# Shaping a minibinder against a response regulator domain

The target is a response regulatory domain-containing protein from Pseudomonadota, with this sequence: MTSTPSSTHTDEQEYLYTALVVDDSAAIRKQLELELRSANIKAEFAETGEEALEKSAQKLYDLIFLDVIMPGIDGYEVCRKMRTSKAMKKTPIIMLSGKTSPLDEVQGVIAGASTYLTKPVQPEQFQKTLTRVSKWLTNFAR

The starting design is a 67-residue minibinder: MKIEKVKKYFKESLEYAKKNYKDKEDMWWYLAFIVREAMEQMPPSEREELEEAVKEFIKLFYEYRNQ

Computed backbone of the complex, before any changes:
């Protein structure tokens, strides 16, 4: 009786974190999926604020990218609602905005956002943000 | 919580961040967290005054970051 050797290591990808990407643009969702995968972060998606609230109520994500302008409820309202959950108190929420102004940043902070990224998302800036998120999650995630 | 104590705390937190962070984005993450803690602890009757204090706090950060 012979048994198959199983000493080979498996190259199955295990993600370090899971992100929710909330944007109604398929191009943005696809871009962020690729960037997140390169940083060992699994991307899950929502196309609307309502879908994002449903998914975040069923699963605790390690970080959230949240488009400001969406049909229906906007990203500021979504962020405010997410922050009413004690489980999401420390979750990084990064706003995605086509324009960034002092007023936009104030609205984001009041809604509970951690920071923002300006669209179009530059890969180098996005990776710097992911590095900062990783520092935050290492210090506060459990 | 008194709004005047929160305003003082914001001012002190900004000065602390100026001294302790080189990267403006690390500074921003710290200050955003300070605001979030204050918003969570303030009673609803104080929310509007707190939001005005946050606006002023962020304006001061912007002036620092752009100067």
């Amino acid at each position: 009786m012979t048994s198959t050797p199983s000493s080979t290591h498996t190259d199955e990808q295990e993600y370090l974190y899971t992100a929710l990407v909330v944007d109604d643009s398929a191009a943005i969702r696809k871009q962020l999926e690729l960037e997140l995968r390169s940083a060992n972060i699994k991307a899950e998606f929502a196309e609307t604020g309502e879908e994002a609230l449903e998914k975040s109520a069923q699963k605790l994500y390690d970080l959230i990218f949240l488009d400001v302008i969406m049909p229906g409820i906007d990203g500021y309202e979504v962020c405010r609602k997410m922050r009413t959950s004690k489980a999401m108190k420390k979750t990084p929420i990064i706003m995605l905005s086509g324009k960034t102004s002092p007023l936009d940043e104030v609205q984001g902070v009041i809604a509970g956002a951690s920071t923002y990224l300006t669209k179009p998302v530059q890969p180098e800036q996005f990776q710097k943000t992911l590095t900062r998120v990783s520092k935050w999650l290492t210090n506060f995630a459990r | 919580m008194k709004i005047e104590k929160v305003k003082k705390y914001f001012k002190e937190s900004l000065e602390y961040a100026k001294k302790n962070y080189k990267d403006k984005e690390d500074m921003w993450w710290y200050l955003a967290f300070i605001v979030r803690e204050a918003m969570e602890q303030m009673p609803p009757s104080e929310r509007e005054e707190l939001e005005e204090a946050v606006k002023e706090f962020i304006k001061l950060f912007y002036e620092y970051r752009n100067q």

The target site combines hydrophobic helix residues (P102, L103, V106, V109, I110, V133 and W136) with a loop-and-strand stretch from G112 to Y116. It also carries the basic residues R83, K89, K128 and R132 and the acidic E105. The binder meets it with helix 2, helix 3 and the loop before helix 2.

No experimental data stand behind these structures or binding outcomes; all are predictions. Each round mutates the best binder so far, called the template, and only an improvement replaces it.

## Round 1

Q: True or false: relative to the starting design, D23E, A32S and M39H would favor binding.

A: False; they are predicted to disfavor it. In the template, loop residue D23 pairs with the target's R132. On helix 2, A32 grazes the target's A113 and S114, and M39 rests against its I110. The variant cannot be placed reliably, so its contacts are unknown. More polar side chains at 32 and 39 may suit this surface poorly.

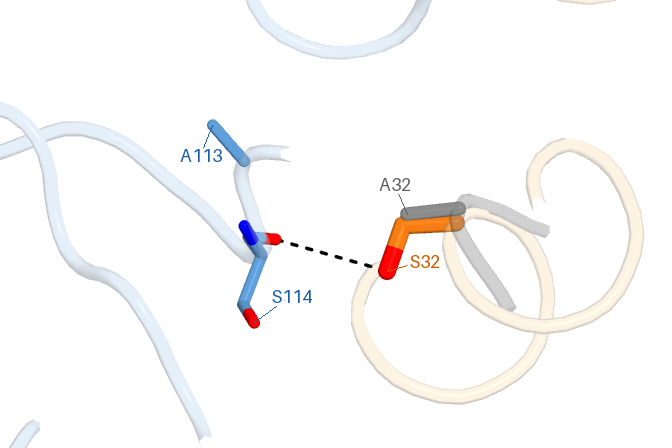
A32S beside the target's A113 and S114, with the old side chain gray, the new one orange and target residues blue. Dashes in these pictures mark polar contacts in a single prediction; the text counts only contacts that most of the models share.

## Round 2

Q: Is binding impaired by L50W and K59F?

A: Not at all; predicted binding is greatly enhanced, and this becomes the template. Neither helix 3 position had a steady target contact, and W50 still has none. F59, however, lies against the target's P102 and L103, a nonpolar patch well suited to an aromatic ring. The binder's Y62 also gains a hydrogen bond to the P102 backbone, while M39 leaves the target's I110. F59 is the likelier contributor, though W50 could help indirectly.

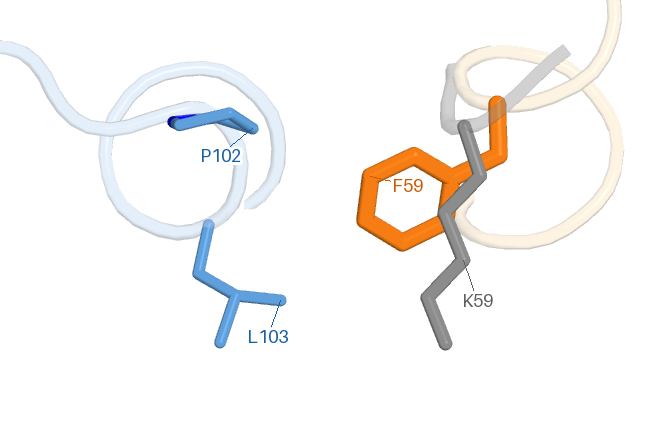
K59F with the target's P102 and L103.

## Round 3

Q: With L14F, E25D and F33Q, would you expect a stronger or weaker binder?

A: Weaker, by prediction. Position 14, in helix 1, stays off the interface. On helix 2, the shorter D25 gives up the salt bridge E25 made with the target's R132, while Q33 keeps the contact F33 had with its W136. The binder's R36 gains a hydrogen bond to the target's A113 backbone, but D26 loses its bridge to the target's K135, E40 its packing with K89, and Y62 its bond to P102. No single cause stands out.

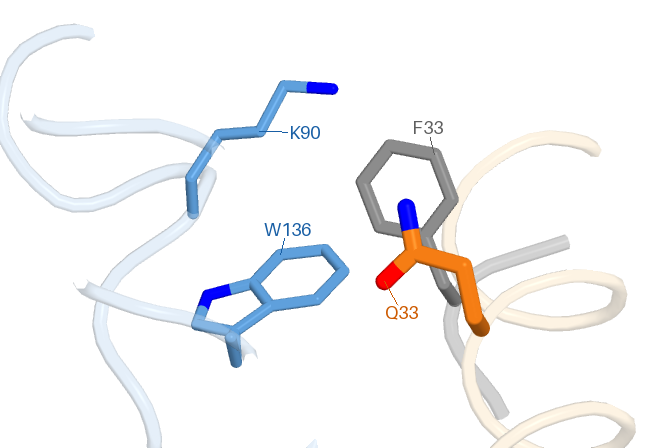
F33Q with the target's K90 and W136.

## Round 4

Q: Up, down or flat: how do D26Q and R36D affect binding?

A: Far down in the prediction, with no trustworthy bound arrangement. Both sit on helix 2. D26 bridged to the target's R132 and K135, and glutamine lacks the charge for that. R36 lay against the target's G112 and R83, despite sharing the latter's positive charge. An acid might seem the better partner for R83, but aspartate probably lacks the reach to replace that packing.

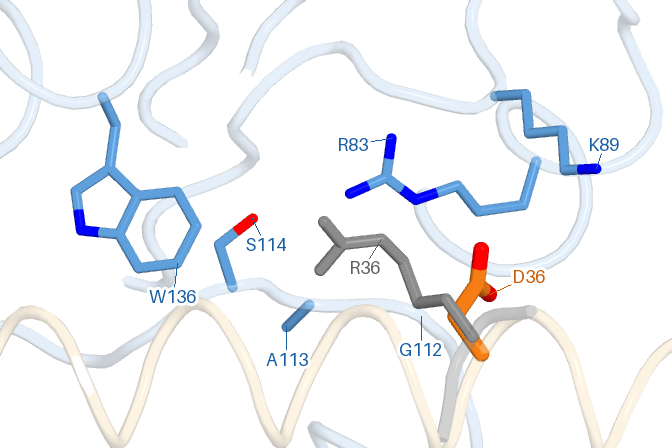
R36D with the target's R83, K89, G112, A113, S114 and W136.

## Round 5

Q: True or false: relative to the template, E25D and R36L would favor binding.

A: False; the prediction is weaker binding. D25 touches the target's R132 without the former salt bridge. L36 keeps contact with the target's R83 but not G112, and the binder's Y62 loses its bond to the target's P102 backbone. Removing the like-charge pairing at 36 brings no net benefit here, perhaps because leucine covers less of the site.

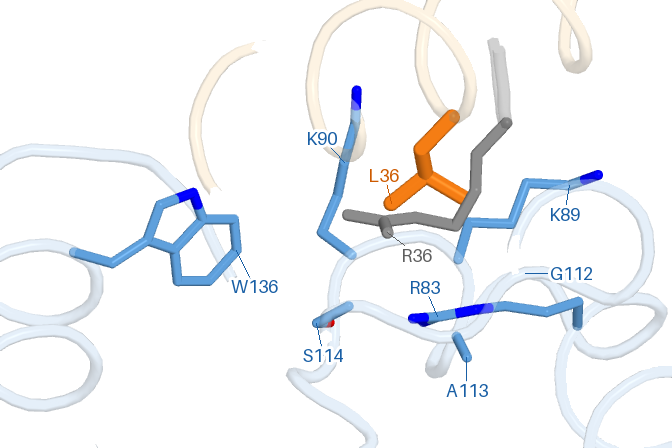
R36L with the target's R83, K89, K90, G112, A113, S114 and W136.

## Round 6

Q: Is binding impaired by D23G, E25S and E40N?

A: Yes, severely in the prediction, and the binder's placement becomes uncertain. D23 and E25 both paired with the target's R132, and E40, farther along helix 2, paired with its K89. Stripping these acids together plausibly spoils the charge match with a basic site, although it cannot show which matters most.

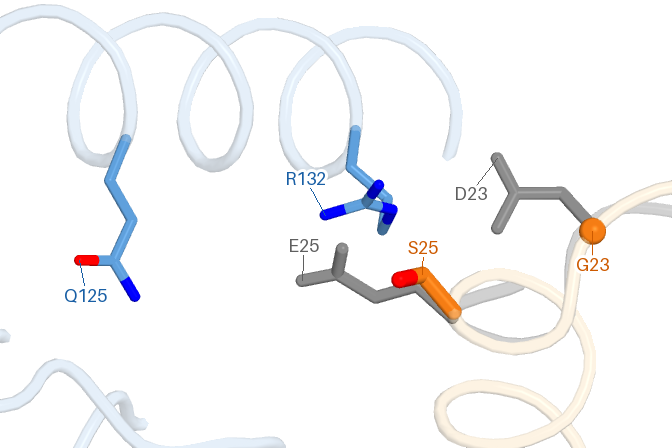
E25S and D23G with the target's Q125 and R132.

## Round 7

Q: Would E25G, W28F and F61Y make a stronger or weaker binder?

A: Stronger, as modelled, and all three join the template. G25 trades the salt bridge with the target's R132 for a backbone hydrogen bond to it. On helix 2, W28 touched the target's E105 and V109 and hydrogen-bonded to its S114 backbone; F28 sits against V109 and T115. Position 61, in helix 3, has no steady contact either way.

The binder's A32 now meets the target's V109, and R36 bonds to its A113 backbone, while the D26 bridge to the target's K135 and the Y62 bond to its P102 disappear. Smaller residues may let helix 2 settle more snugly.

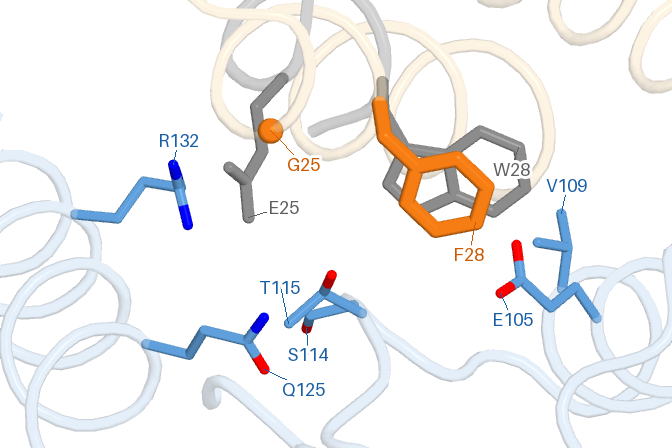
W28F and E25G with the target's E105, V109, S114, T115, Q125 and R132.

## Round 8

Q: Up, down or flat: what do D26E, F33E and E40W do to binding?

A: Predicted binding goes sharply down. E26 still touches the target's R132, but its salt bridge moves to K135. E33 sets a charge against the target's W136, where a nonpolar ring lay. W40 spreads over the target's S85, K86 and K89 but cannot form a salt bridge. The binder's R36 shifts its hydrogen bond from the target's A113 backbone to that of K89. The added surface apparently fails to offset the altered charges.

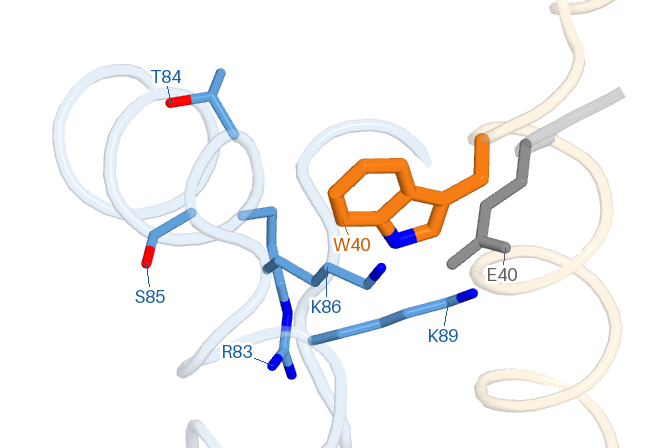
E40W with the target's R83, T84, S85, K86 and K89.

## Round 9

Q: True or false: relative to the template, M27I and R65I would favor binding.

A: True, as computed, and both are carried forward. Neither position 27 in helix 2 nor 65 in helix 3 contacts the target steadily, before or after; the starting bridge from R65 to the target's E105 has already lapsed. The binder's D23 gains a salt bridge to the target's K128. The effect may be indirect, and the contacts do not reveal how it arises.

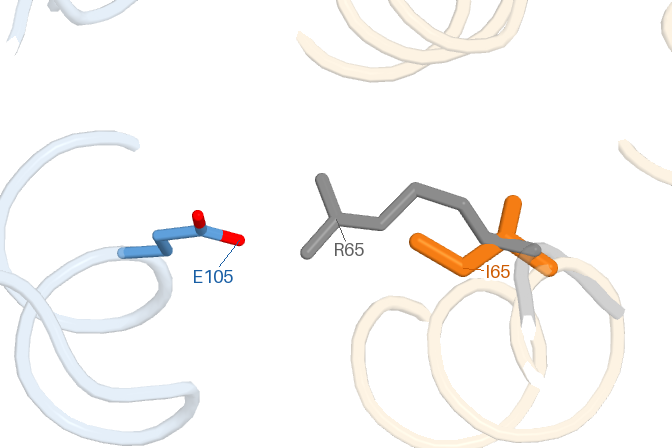
R65I with the target's E105.

## Round 10

Q: Is binding impaired by R36I and E51Q?

A: Yes, heavily, according to the prediction, which yields no dependable complex. R36 lay along the target's R83 and G112 and bonded to its A113 backbone. Isoleucine is shorter, and its side chain cannot donate a hydrogen bond. E51, on helix 3, touched the target's I110; glutamine preserves its shape but removes its charge. Position 36 is the more obvious suspect, without being isolated.

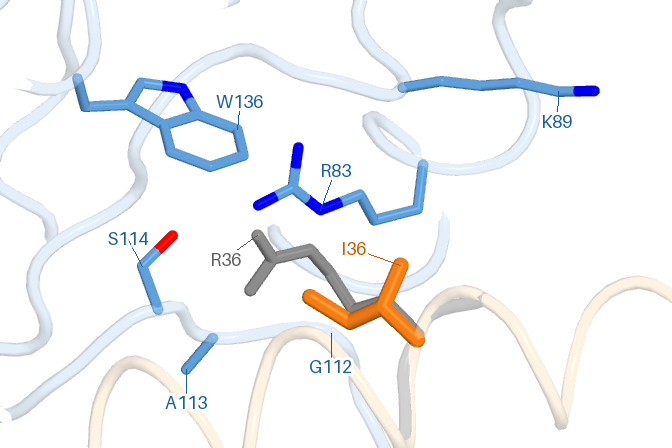
R36I with the target's R83, K89, G112, A113, S114 and W136.

## Round 11

Q: With D23A, F33L and V35A, would you call the result stronger or weaker?

A: Weaker, as predicted binding goes. A23 cannot make the salt bridges D23 had with the target's K128 and R132. L33 retains the contact with the target's W136, but A35, on helix 2, only brushes the V109 that valine rested against. Lost charge pairing and thinner hydrophobic packing probably both contribute.

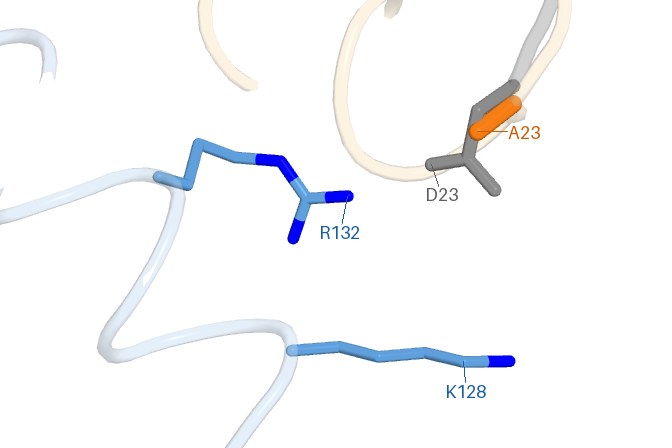
D23A with the target's K128 and R132.

## Round 12

Q: Up, down or flat: how does the W29F, Y62N variant affect binding?

A: Flat in the prediction, so the template stays. On helix 2, W29 spans the target's P92, S114, T115, R132, V133 and W136, and F29 keeps all but P92. On helix 3, N62 still touches the target's P102 and adds a hydrogen bond to its E105, while K55 loses contact with the target's L103. A smaller ring seems sufficient at 29.

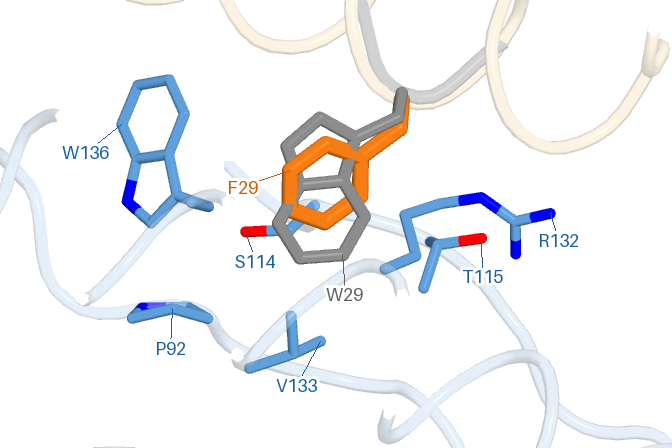
W29F with the target's P92, S114, T115, R132, V133 and W136.

## Round 13

Q: True or false: relative to the template, D23Q, G25Q and R36Y would favor binding.

A: False; they are predicted to disfavor it strongly. Neutral Q23 loses the bridges to the target's K128 and R132, though Q25 meets R132 more fully than glycine did. Y36 touches the target's R83 and K89, but gives up G112 and the A113 backbone bond. The new packing seems a poor exchange for those polar interactions.

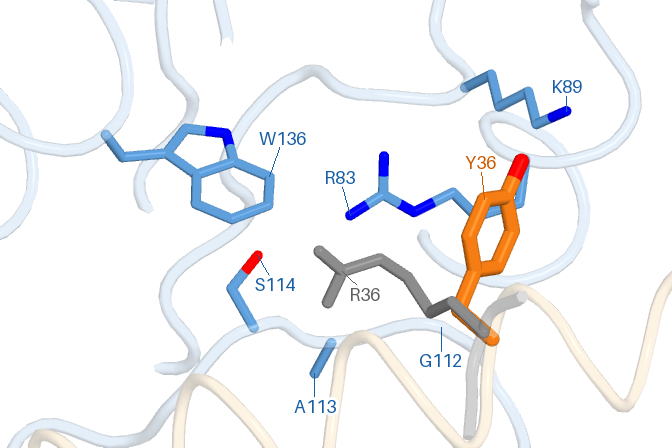
R36Y with the target's R83, K89, G112, A113, S114 and W136.

## Round 14

Q: Is binding impaired by G25I and W29M?

A: No, predicted binding is about preserved, and the template stands. Where glycine skimmed the target's R132, I25 touches K128, T129 and R132. M29 keeps the target's T115, R132, V133 and W136 but releases P92 and S114, and the binder's F28 picks up S114. D23 now touches the target's R132 without a salt bridge, and R36 loses its bond to the target's A113. Gains and losses may cancel, so that bond alone does not appear essential.

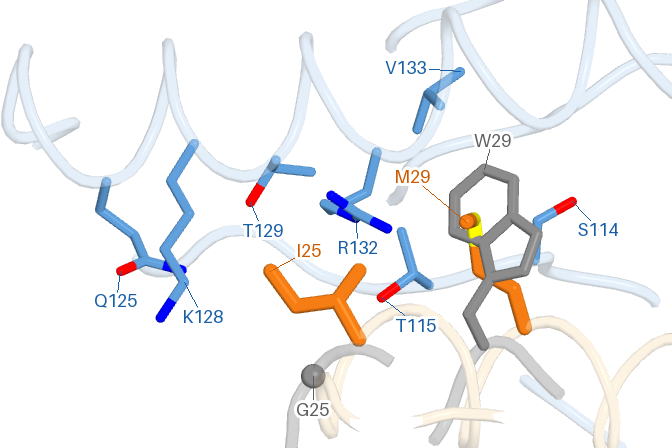
W29M and G25I with the target's S114, T115, Q125, K128, T129, R132 and V133.

## Round 15

Q: Would G25D and F33Q give a stronger or weaker binder?

A: Neither; the prediction is comparable to the template, which is retained. D25 only grazes the target's Q125 and R132, and Q33 takes over the contact with its W136. Both residues appeared in round 3, so that setback may reflect L14F, the replacement of glutamate at 25, or the different template.

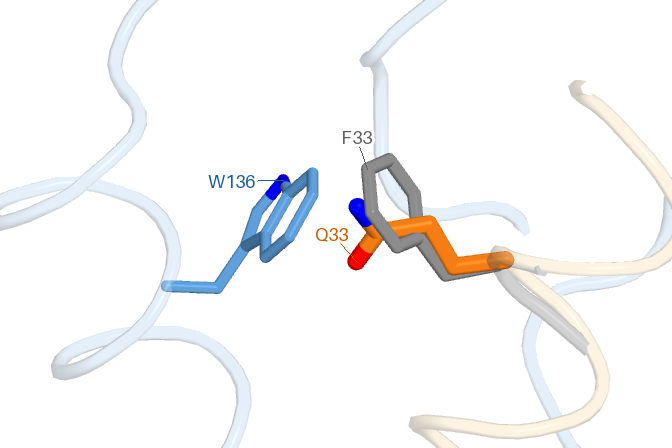
F33Q with the target's W136.

## Round 16

Q: Up, down or flat: where do W29A, A32I and E51Q take binding?

A: Steeply down, as modelled, with no convincing placement on the target. Alanine at 29 probably leaves the space beside the target's V133 and W136 unfilled. Isoleucine may crowd the spot where A32 fitted against the target's V109 and S114. E51Q again alters a residue touching the target's I110, so the blame remains shared.

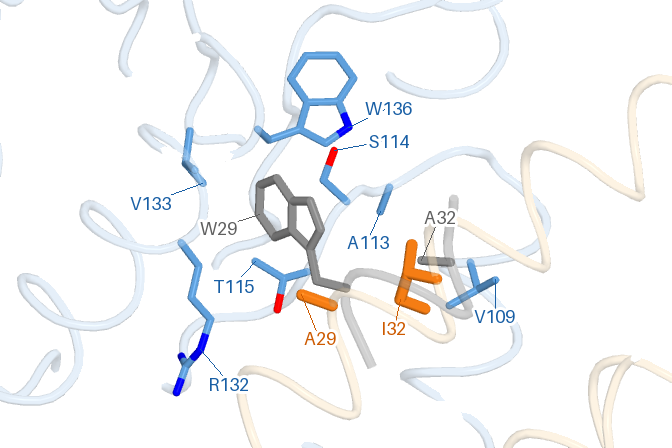
W29A and A32I with the target's V109, A113, S114, T115, R132, V133 and W136.

## Round 17

Q: True or false: relative to the template, W29F and A32D would favor binding.

A: False; predicted binding is much weaker. F29 makes the same contacts as in round 12, and the binder's K55 again leaves the target's L103. D32 keeps the target's S114 but loses V109. Since W29F was tolerated alongside Y62N, suspicion falls on A32D, which may force a charge into a tight, partly nonpolar space.

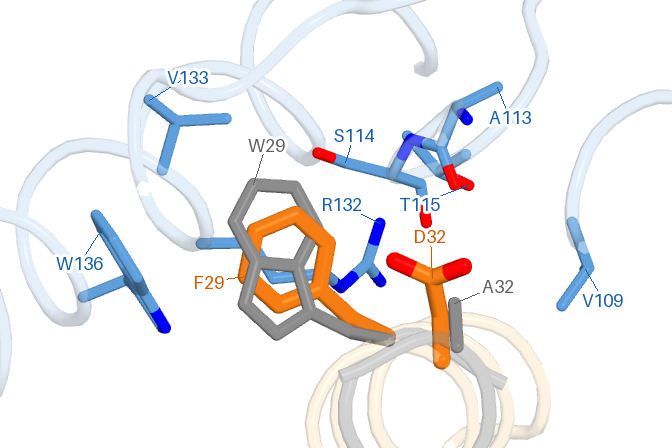
W29F and A32D with the target's V109, A113, S114, T115, R132, V133 and W136.

## Round 18

Q: Is binding impaired by D26V, F28N and V54N?

A: Yes, greatly in the prediction, and the bound geometry is left in doubt. D26 paired with the target's R132, F28 covered its V109, T115 and Y116, and V54, on helix 3, met its I110. Valine cannot pair with a charge, and asparagine is a poor match for nonpolar surfaces, so any of these could hurt.

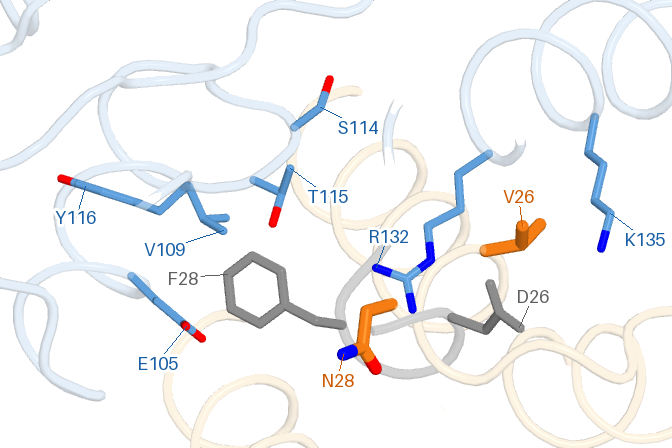
F28N and D26V with the target's E105, V109, S114, T115, Y116, R132 and K135.

## Round 19

Q: With R36T and E51L, would you expect a stronger or weaker binder?

A: Much weaker, by prediction, and no reliable complex emerges. Threonine probably lacks the reach that lets R36 cover the target's R83 and G112. Leucine at 51 looks a natural partner for the target's I110, but any benefit it offers is hidden in this pairing.

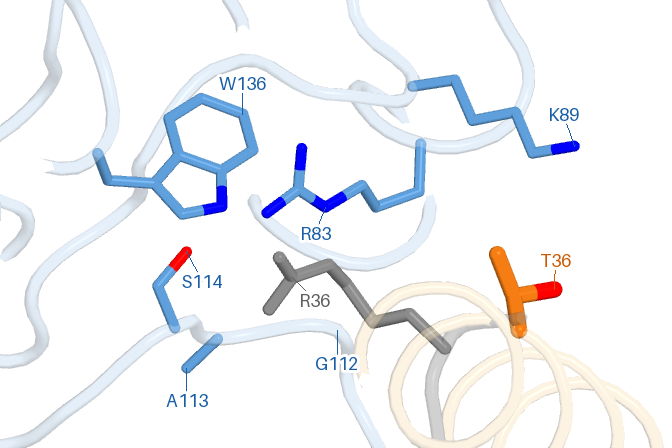
R36T with the target's R83, K89, G112, A113, S114 and W136.

## What this target wants

The best design comes from round 9 and carries E25G, M27I, W28F, L50W, K59F, F61Y and R65I. It is predicted to bind far better than the start, with a confidently modelled interface.

Its sequence is: MKIEKVKKYFKESLEYAKKNYKDKGDIFWYLAFIVREAMEQMPPSEREEWEEAVKEFIFLYYEYINQ

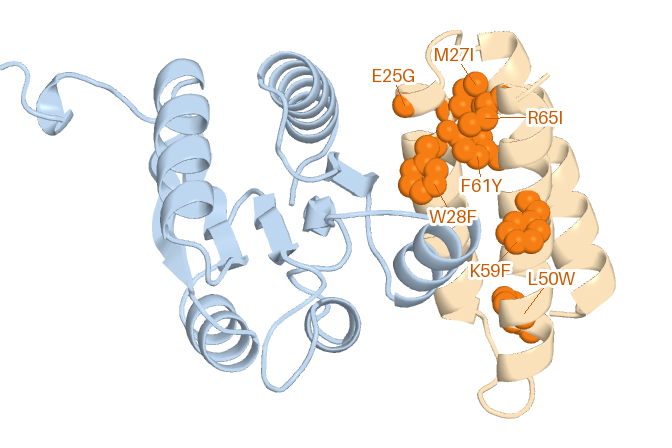
The final complex, with the target pale blue, the binder pale orange and side chains that differ from the start as orange spheres.

Mutations always came in groups, so preferences at single positions are inferences. The predictions favor a hydrophobic center on helix 2. Binder position 29 takes a large nonpolar side chain against the target's V133 and W136, with tryptophan, phenylalanine and methionine all serving. F28, a small A32 and V35 gather around the target's V109. On helix 3, the predictions favor F59 against the target's P102 and L103, supported by I58 on its V106 and by V54 and E51 on its I110.

Around that center, they favor acids at binder positions 23, 26 and 40, facing the target's K128, R132 and K89. They also favor a long arginine at 36: despite the target's nearby R83, every variant replacing it fared worse. Binder positions 25, 33 and 62 appear more forgiving, and 33 can accept neutral glutamine.

The predictions argue against stripping those acids, replacing R36, shrinking 29 to alanine, adding bulk or charge at 32, placing an acid at 33, or putting asparagine at the nonpolar positions 28 and 54.